Tuning an antibody Fv against a bacterial isoprenoid-pathway enzyme

An asparagine on a target helix lies against the antibody's light chain, among acidic, basic and greasy neighbours. The target is bacterial 2-C-methyl-D-erythritol 2,4-cyclodiphosphate synthase. All structures and binding effects here come from computation, not experiment.

Target: MRVGLGYDIHRLVTGRKLVLGGVEIPFEKGLDGHSDADVLVHAVCDAVLGAAGMDDIGAHFPETDDRFRDIRSLLLLEEVRNMISGKGFAVINIDATVIAQAPRLGSYREAMEKNIAGALSITSSLVNVKFTTNEKLGPVGTGEGIAAMGIAMVESV

Starting Fv: VH: EVQLLESGGGLVQPGGSLRLSCAASGFTFSEYHMAWVRQAPGKGLEWVSRISRYSNLTHYADSVKGRFTISRDNSKNTLYLQMNSLRAEDTAVYYCAGNIYFNVRVGGKLVEKLLEHWGQGTLVTVSS VL: DIQMTQSPSSLSASVGDRVTITCRASQSIYNQLAWYQQKPGKAPKLLIYKASSLQTGVPSRFSGSGSGTEFSLTISGLQPDDFATYYCQQRFVFSHTFGQGTKVEIK

Folding the sequences together gives this model.
């Protein structure tokens, strides 16, 4: 069994949709990035890749590659699952935390878990998404960005 | 008991439109990724389009991009293909297919398995 | 798009023969390759997924091998039921392209 860790942070800006865990969330700001900037899915991608020893999402899906402009990050997670399957690994479970001062995210948890589980071909009971504020401290606590962490466990198959 | 039933095929003139449907039963449709695959008479299989089970993420073969639209309605267990600006080379049998990967333990070892289902196809003929 | 090239386009063989069909991808697809059997007038039937995993209900005389860009399907001890057309399909990237097919005929 192997464990990987992922972390990502994106700036909140006006004029962008807020997408977290594949769910579009009503809010006056969204996350900035080349893709849909889904910070939760990016952290999960990095965790899964890390568990398989395959670097990080940036190594495989560079922001300089126009093929990935405006891509849905859940598609990238599906491709990450395919890549680790090609290396002989399968995902066991995911544990993740979204760190955001606003908006409130709890009502979207089940949908996020279902989307991530679908991309990874695992049951949604094996995906746990948690939420916390940053206690109004620092860039996340002052509403300048949203961060996420993910842990993935994989097993040789 | 598992069934995928395509419908909506027929004869259409070049430049015309058709909408194909694929009715699913005997499995949990909303958990499956879905695809359309076609086969021109006497020719090989050609992948046309796929749609994920989540967030309606879609992909198209270059030969149909901009003309065809894949969609699904999980409440009706139905997959669709809207075909516009039809050409003679779109003449084919169109198959509906669905798949899901899942992990199971067999003898204590984690194994990734595939479930896949195919329909029997519907004929689309594009000619004057 | 990833292009899939099968070889040969056709072959003739006798019952009991060992036949091998190859499939080459234009770029690495890791193990994300499937093999299908199709008989005239019928939908394709999945035989092998992830390059070497045998689908439930498929006879053990079918086997798949390879990774990266080079793959093969082997039928050991060809049976009358095995005369059909065989296709490979890659499932790695956004498109899921097929090879052009290999027809296996009775000698």
């Amino acid at each position: 069994m192997r464990v990987g860790l992922g972390y990502d942070i994106h700036r909140l800006v006006t004029g962008r949709k807020l997408v977290l865990g594949g769910v579009e969330i009503p809010f006056e700001k969204g996350l900035d990035g080349h893709s849909d900037a889904d910070v939760l899915v990016h952290a999960v991608c990095d965790a899964v890749l890390g568990a398989a020893g395959m670097d990080d999402i940036g190594a495989h899906f560079p922001e300089t590659d126009d093929r990935f402009r405006d891509i849905r990050s859940l598609l990238l997670l599906e491709e990450v699952r395919n890549m680790i399957s090609g290396k002989g690994f399968a995902v066991i479970n995911i544990d993740a935390t979204v760190i955001a001062q606003a908006p409130r995210l709890g009502s979207y948890r089940e949908a996020m878990e279902k989307n991530i589980a679908g991309a990874l071909s695992i049951t949604s009971s094996l995906v746990n998404v948690k939420f916390t504020t940053n206690e109004k401290l620092g860039p996340v606590g002052t509403g300048e960005g949203i961060a996420a962490m993910g842990i993935a466990m994989v097993e040789s198959v | 008991e598992v069934q995928l039933l395509e419908s909506g095929g027929g004869l259409v003139q070049p430049g015309g439109s058709l909408r194909l449907s694929c009715a699913a039963s005997g499995f949990t449709f909303s958990e499956y990724h879905m695809a359309w695959v076609r086969q021109a008479p006497g020719k090989g299989l050609e992948w046309v389009s796929r749609i994920s089970r989540y967030s309606n993420l879609t992909h198209y073969a270059d030969s149909v991009k901009g003309r065809f639209t894949i969609s699904r309605d999980n409440s009706k267990n139905t997959l669709y293909l809207q075909m516009n600006s039809l050409r003679a080379e779109d003449t084919a049998v169109y198959y509906c297919a669905g798949n899901i990967y899942f992990n199971v333990r067999v003898g204590g070892k984690l194994v990734e398995k595939l479930l896949e289902h195919w329909g029997q196809g519907t004929l689309v003929t594009v000619s004057s | 798009d990833i292009q899939m090239t099968q070889s040969p386009s056709s072959l003739s063989a006798s019952v009991g023969d060992r036949v091998t069909i190859t499939c080459r991808a234009s770029q690495s697809i890791y193990n994300q390759l499937a093999w299908y059997q199709q008989k005239p007038g019928k939908a394709p039937k999945l035989l092998i997924y992830k390059a070497s995993s045998l689908q439930t209900g498929v006879p053990s005389r079918f086997s798949g091998s390879g990774s990266g860009t080079e793959f093969s399907l082997t039928i050991s001890g060809l049976q009358p039921d095995d005369f059909a057309t065989y296709y490979c399909q890659q499932r790695f990237v956004f498109s899921h392209t097929f090879g052009q097919g290999t027809k296996v005929e009775i000698k």

Antibody residues are marked HC (heavy chain) or LC (light chain) and numbered sequentially along each chain, not by an antibody scheme. Unmarked residues are the target's. Each design is built on and compared with the reference, the best so far, which is initially the starting Fv.

Design 1. HC L110D ranks far worse. The CDR-H3 leucine lies against E155 and hydrogen-bonds to it through its backbone, whereas the aspartate variant has no reliable binding pose. Replacing a hydrophobic contact with a negative charge beside a glutamate is the likely problem.

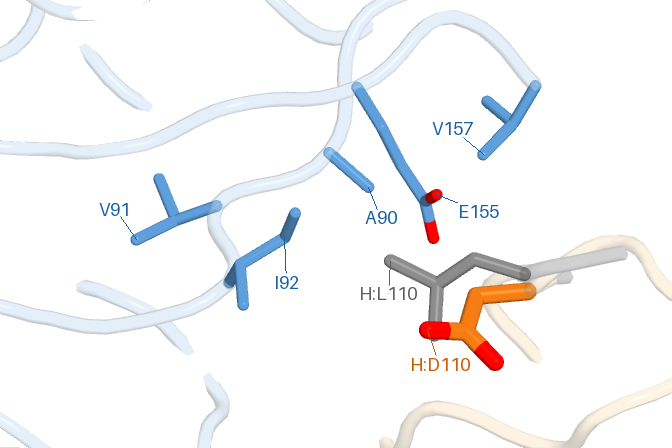
HC L110D near A90, V91, I92, E155 and V157, with the old side chain gray, the new one orange and target residues blue. Throughout, dashed lines are the polar contacts of just the one model drawn; the text goes by what most predictions agree on, which may be fewer bonds.

Design 2. With HC S30D and HC N103G together, predicted binding is weaker. HC position 30, in CDR-H1, makes no lasting contact either way. In CDR-H3, glycine gives up the asparagine's hydrogen bond to the V91 backbone, and the bond from HC Y54 to E78 also goes. These losses may matter, but the two mutations cannot be separated.

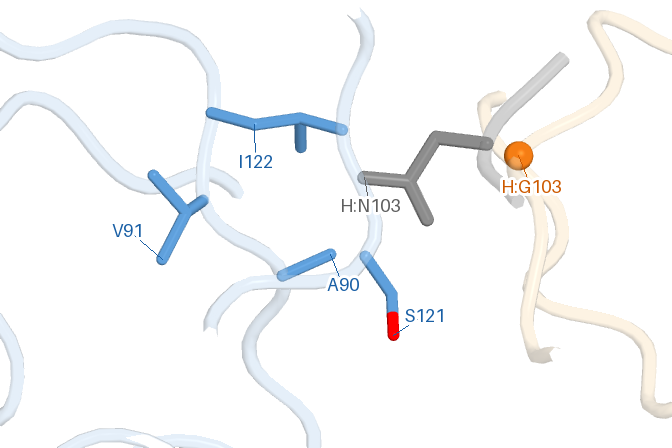
HC N103G with A90, V91, S121 and I122.

Design 3. LC K50E is predicted to be severely damaging. The CDR-L2 lysine only grazes S85, yet with glutamate the complex cannot be placed with confidence. So light a contact does not explain this, though the charge reversal may be unfavorable near an acidic target helix.

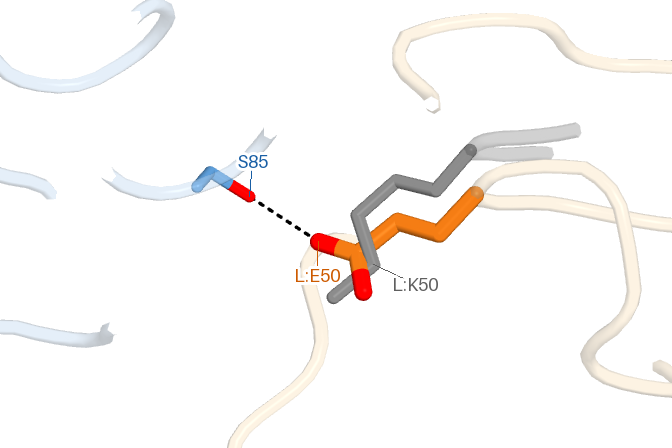
LC K50E beside S85.

Design 4. HC S55A improves the modelled interface and becomes the reference. The CDR-H2 serine brushes G22, R72, L74 and N115, and alanine stays just within reach of all but G22. Elsewhere, HC L110 gains contact with V157. A methyl group may suit the vicinity of L74 better than a hydroxyl, but the local contacts reveal little.

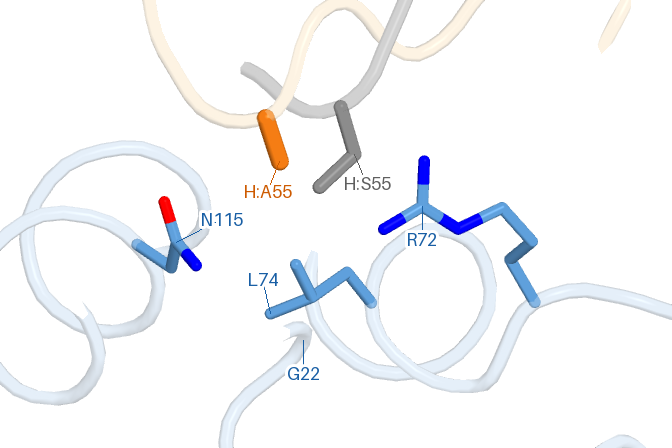
HC S55A among G22, R72, L74 and N115.

Design 5. Combining LC R91N and LC V93N is expected to reduce affinity sharply. In the reference, the CDR-L3 arginine skims N82 and the valine rests on E79. With two asparagines, no dependable pose emerges. Lost positive charge, lost packing or an altered loop shape could each be responsible.

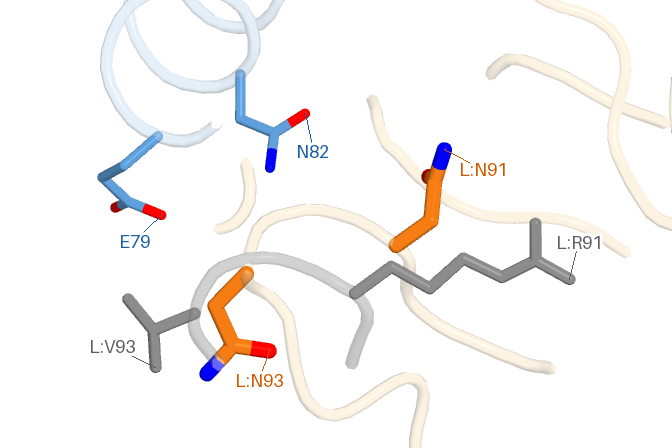
LC R91N and LC V93N with E79 and N82.

Design 6. Under LC F92D, the modelled interface deteriorates badly. This CDR-L3 phenylalanine covers E79, N82 and M83, while its backbone hydrogen-bonds to N82. The aspartate variant yields no trustworthy pose, plausibly because it removes a broad nonpolar surface and adds a negative charge near E79.

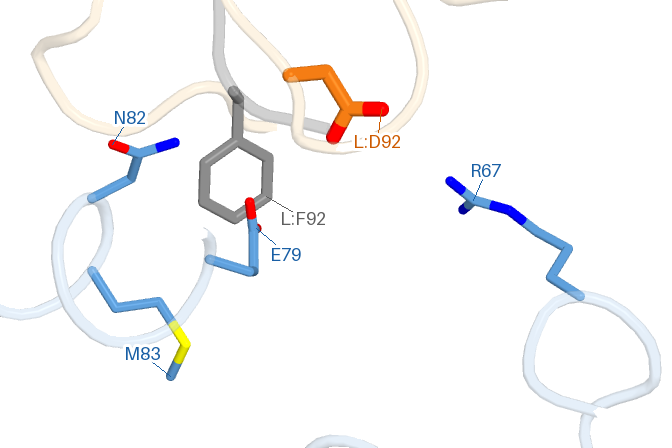
LC F92D with R67, E79, N82 and M83.

Design 7. HC Y54Q with LC F94Q is predicted to be tolerated, ranking about level, so the reference stays. In CDR-H2, the tyrosine's contact with G118 gives way to a faint one with N115, to which HC N56 gains a hydrogen bond. In CDR-L3, glutamine leaves F68 and I71, stays against L75, and hydrogen-bonds to E79 and the L75 backbone. The new polar contacts may offset the lost aromatic packing.

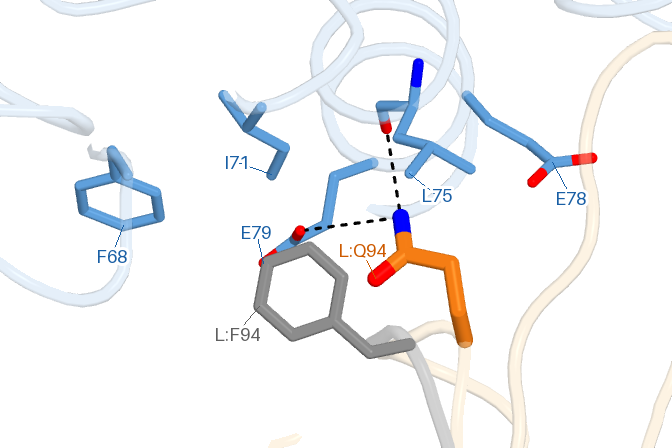
LC F94Q with F68, I71, L75, E78 and E79.

Design 8. LC Q32S ranks worse. The CDR-L1 glutamine lies against N82 and hydrogen-bonds to its backbone, while serine bonds to E79 instead. Despite gains elsewhere, the bonds from LC N31 to S85 and from LC F92 to N82 disappear. The longer side chain probably helps seat the light chain on this helix.

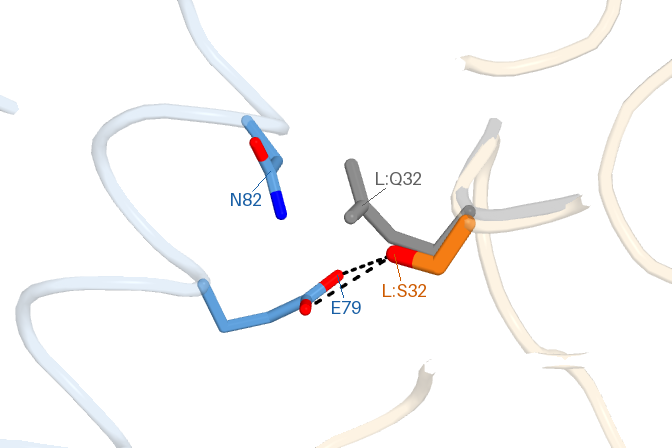
LC Q32S with E79 and N82, the old binder overlaid on the new pose.

Design 9. Predicted binding is much weaker with HC L110Y. Leucine fits against E155 and V157, but tyrosine leaves the model without a credible pose. Since aspartate also fares poorly, this spot seems to need a hydrophobic side chain of moderate size.

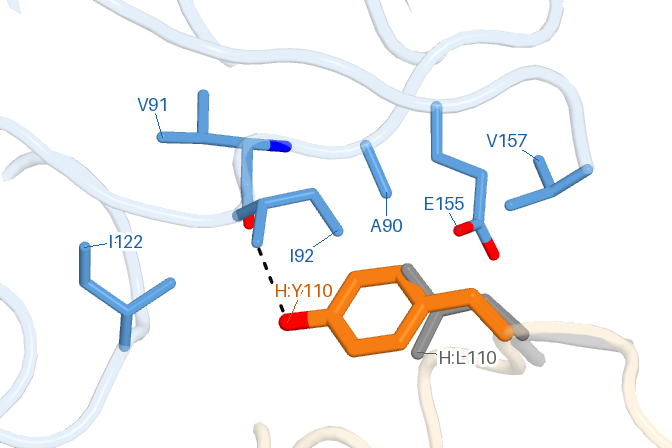
HC L110Y with A90, V91, I92, I122, E155 and V157.

Design 10. HC L57D plus HC K109N is expected to cut affinity substantially. The CDR-H2 leucine touches R72, L74 and L75. Aspartate loses L74 but keeps the others and forms a salt bridge with R72. In CDR-H3, asparagine drops the lysine's contact with V157. The new ion pair evidently does not cover the losses, whichever mutation costs more.

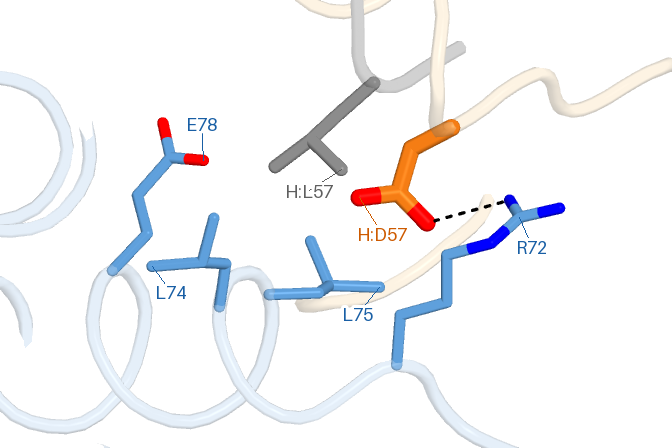
HC L57D with R72, L74, L75 and E78.

Design 11. HC L57S alone ranks far worse. Serine hardly reaches R72 and L75, where leucine sat firmly, and over in the light chain LC F92 loses its hold on N82. Both polar replacements are consistent with a need for hydrophobic bulk here, which may steady the whole pose.

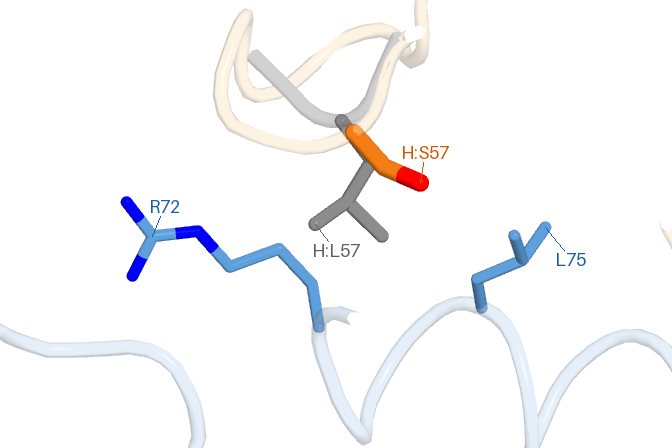
HC L57S with R72 and L75, the old binder overlaid on the new pose.

Design 12. LC F94L is predicted to be advantageous and is carried forward. Leucine trades the ring's contacts with F68 and I71 for one with E78, keeping L75. HC R53 gains a hydrogen bond to the G118 backbone and HC Y54 settles against E78, although LC N31 loses its bond to S85. With glutamine also tolerated in design 7, the ring looks dispensable, and a smaller side chain may let CDR-H2 sit closer.

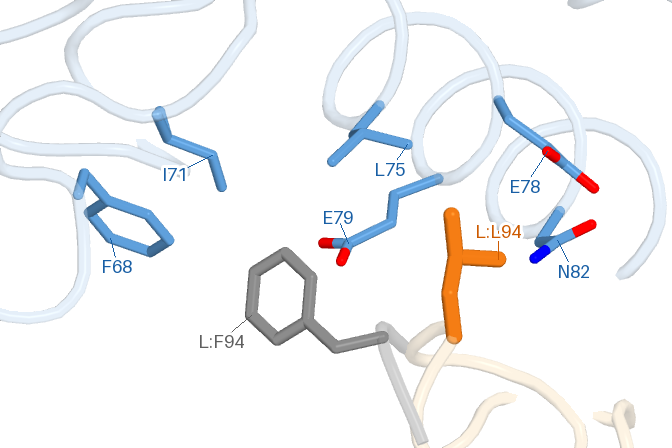
LC F94L with F68, I71, L75, E78, E79 and N82.

Design 13. HC L115F with LC S95P is expected to enhance affinity, and both enter the reference. Neither position, in CDR-H3 and CDR-L3 respectively, has a steady target contact before or after. HC E112 gains contact with A90 and LC N31 regains its bond to S85, while LC L94 leaves L75. The benefit is presumably indirect, perhaps through better internal packing or a stiffer loop, and cannot be assigned to either mutation.

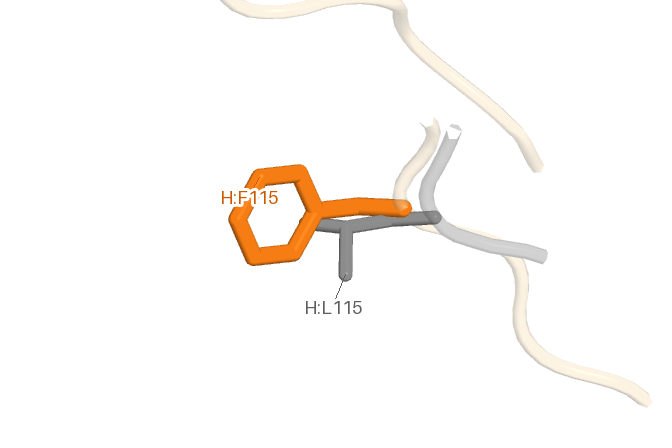
HC L115F, with no target residue near enough to draw.

Design 14. HC Y54Q, this time alone, makes the modelled interface deteriorate. The tyrosine now spans L74, E78, N115, G118 and A119 and hydrogen-bonds to E78, whereas glutamine rests only on K114. HC R53 and HC N56 find new hydrogen bonds, apparently not enough to compensate. In design 7 the ring had less contact to lose and LC F94Q came along, either of which could explain the difference.

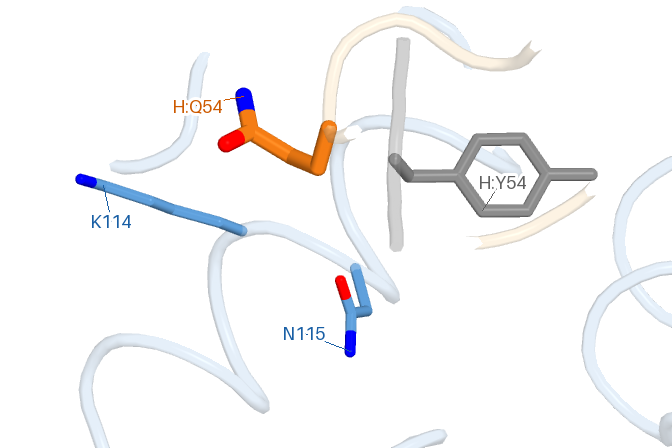
HC Y54Q with K114 and N115, the old binder overlaid on the new pose.

Design 15. LC F92N is predicted to be very damaging. Phenylalanine's packing against N82 and M83 and its backbone bond to N82 give way to an uncertain pose. Asparagine is neutral, so charge alone is unlikely to explain the earlier aspartate result.

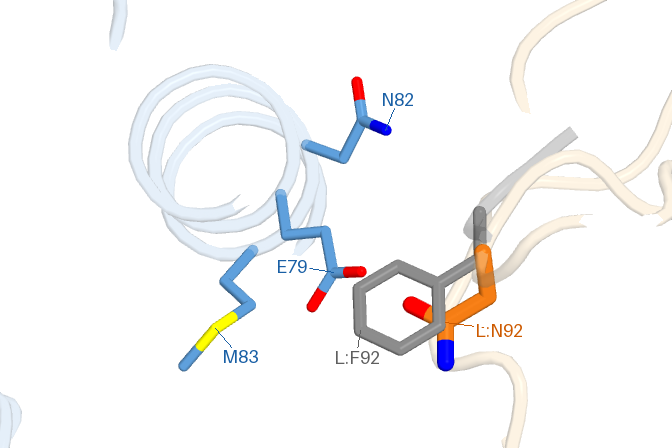
LC F92N with E79, N82 and M83, the variant overlaid on the earlier design's pose.

Design 16. With LC F92G, predicted binding is much weaker. Glycine makes only glancing contact with N82 and S85, and the nearby contacts of LC Y30 with M54 and LC V93 with E79 vanish. All the replacements here point to the missing ring, which appears to support its neighbours too.

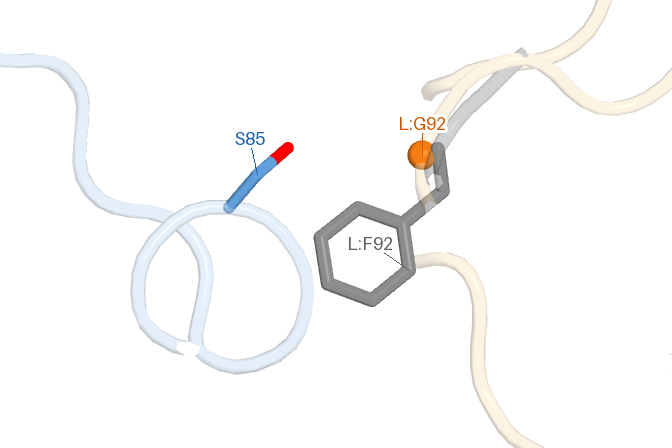
LC F92G with S85, the old binder overlaid on the new pose.

The best overall is design 13, carrying HC S55A, HC L115F, LC F94L and LC S95P. It ranks far better than the start, and its interface is predicted with confidence.

Final Fv: VH: EVQLLESGGGLVQPGGSLRLSCAASGFTFSEYHMAWVRQAPGKGLEWVSRISRYANLTHYADSVKGRFTISRDNSKNTLYLQMNSLRAEDTAVYYCAGNIYFNVRVGGKLVEKLFEHWGQGTLVTVSS VL: DIQMTQSPSSLSASVGDRVTITCRASQSIYNQLAWYQQKPGKAPKLLIYKASSLQTGVPSRFSGSGSGTEFSLTISGLQPDDFATYYCQQRFVLPHTFGQGTKVEIK

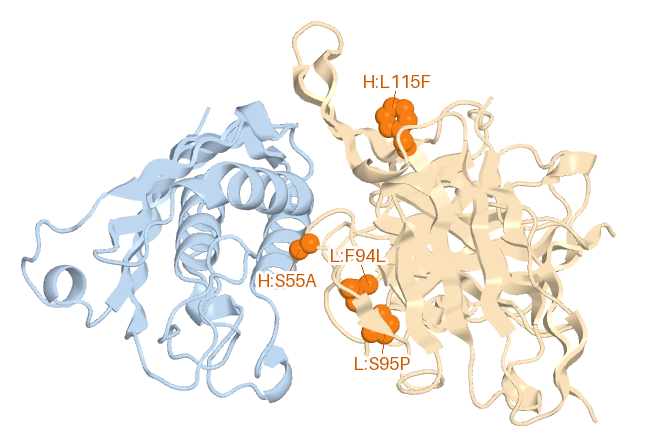
The final complex, with the target pale blue, the binder pale orange and side chains that differ from the start as orange spheres.

For this target, the predictions favor nonpolar side chains on separate patches: an aromatic at LC 92 over N82 and M83, leucine at HC 57 against R72 and L75, leucine at HC 110 against E155 and V157, and tyrosine at HC 54 between E78 and G118. They also favor glutamine at LC 32 beside N82, alanine at HC 55 and leucine at LC 94, with HC F115 and LC P95 supported only as a pair. Salt bridges from HC R50 to E78, HC R105 to E155 and HC E112 to R81 complete the modelled interface, though their importance is untested.

The predictions argue against small or polar residues at LC 92 and HC 57, aspartate or tyrosine at HC 110, glutamate at LC 50, and paired asparagines at LC 91 and LC 93.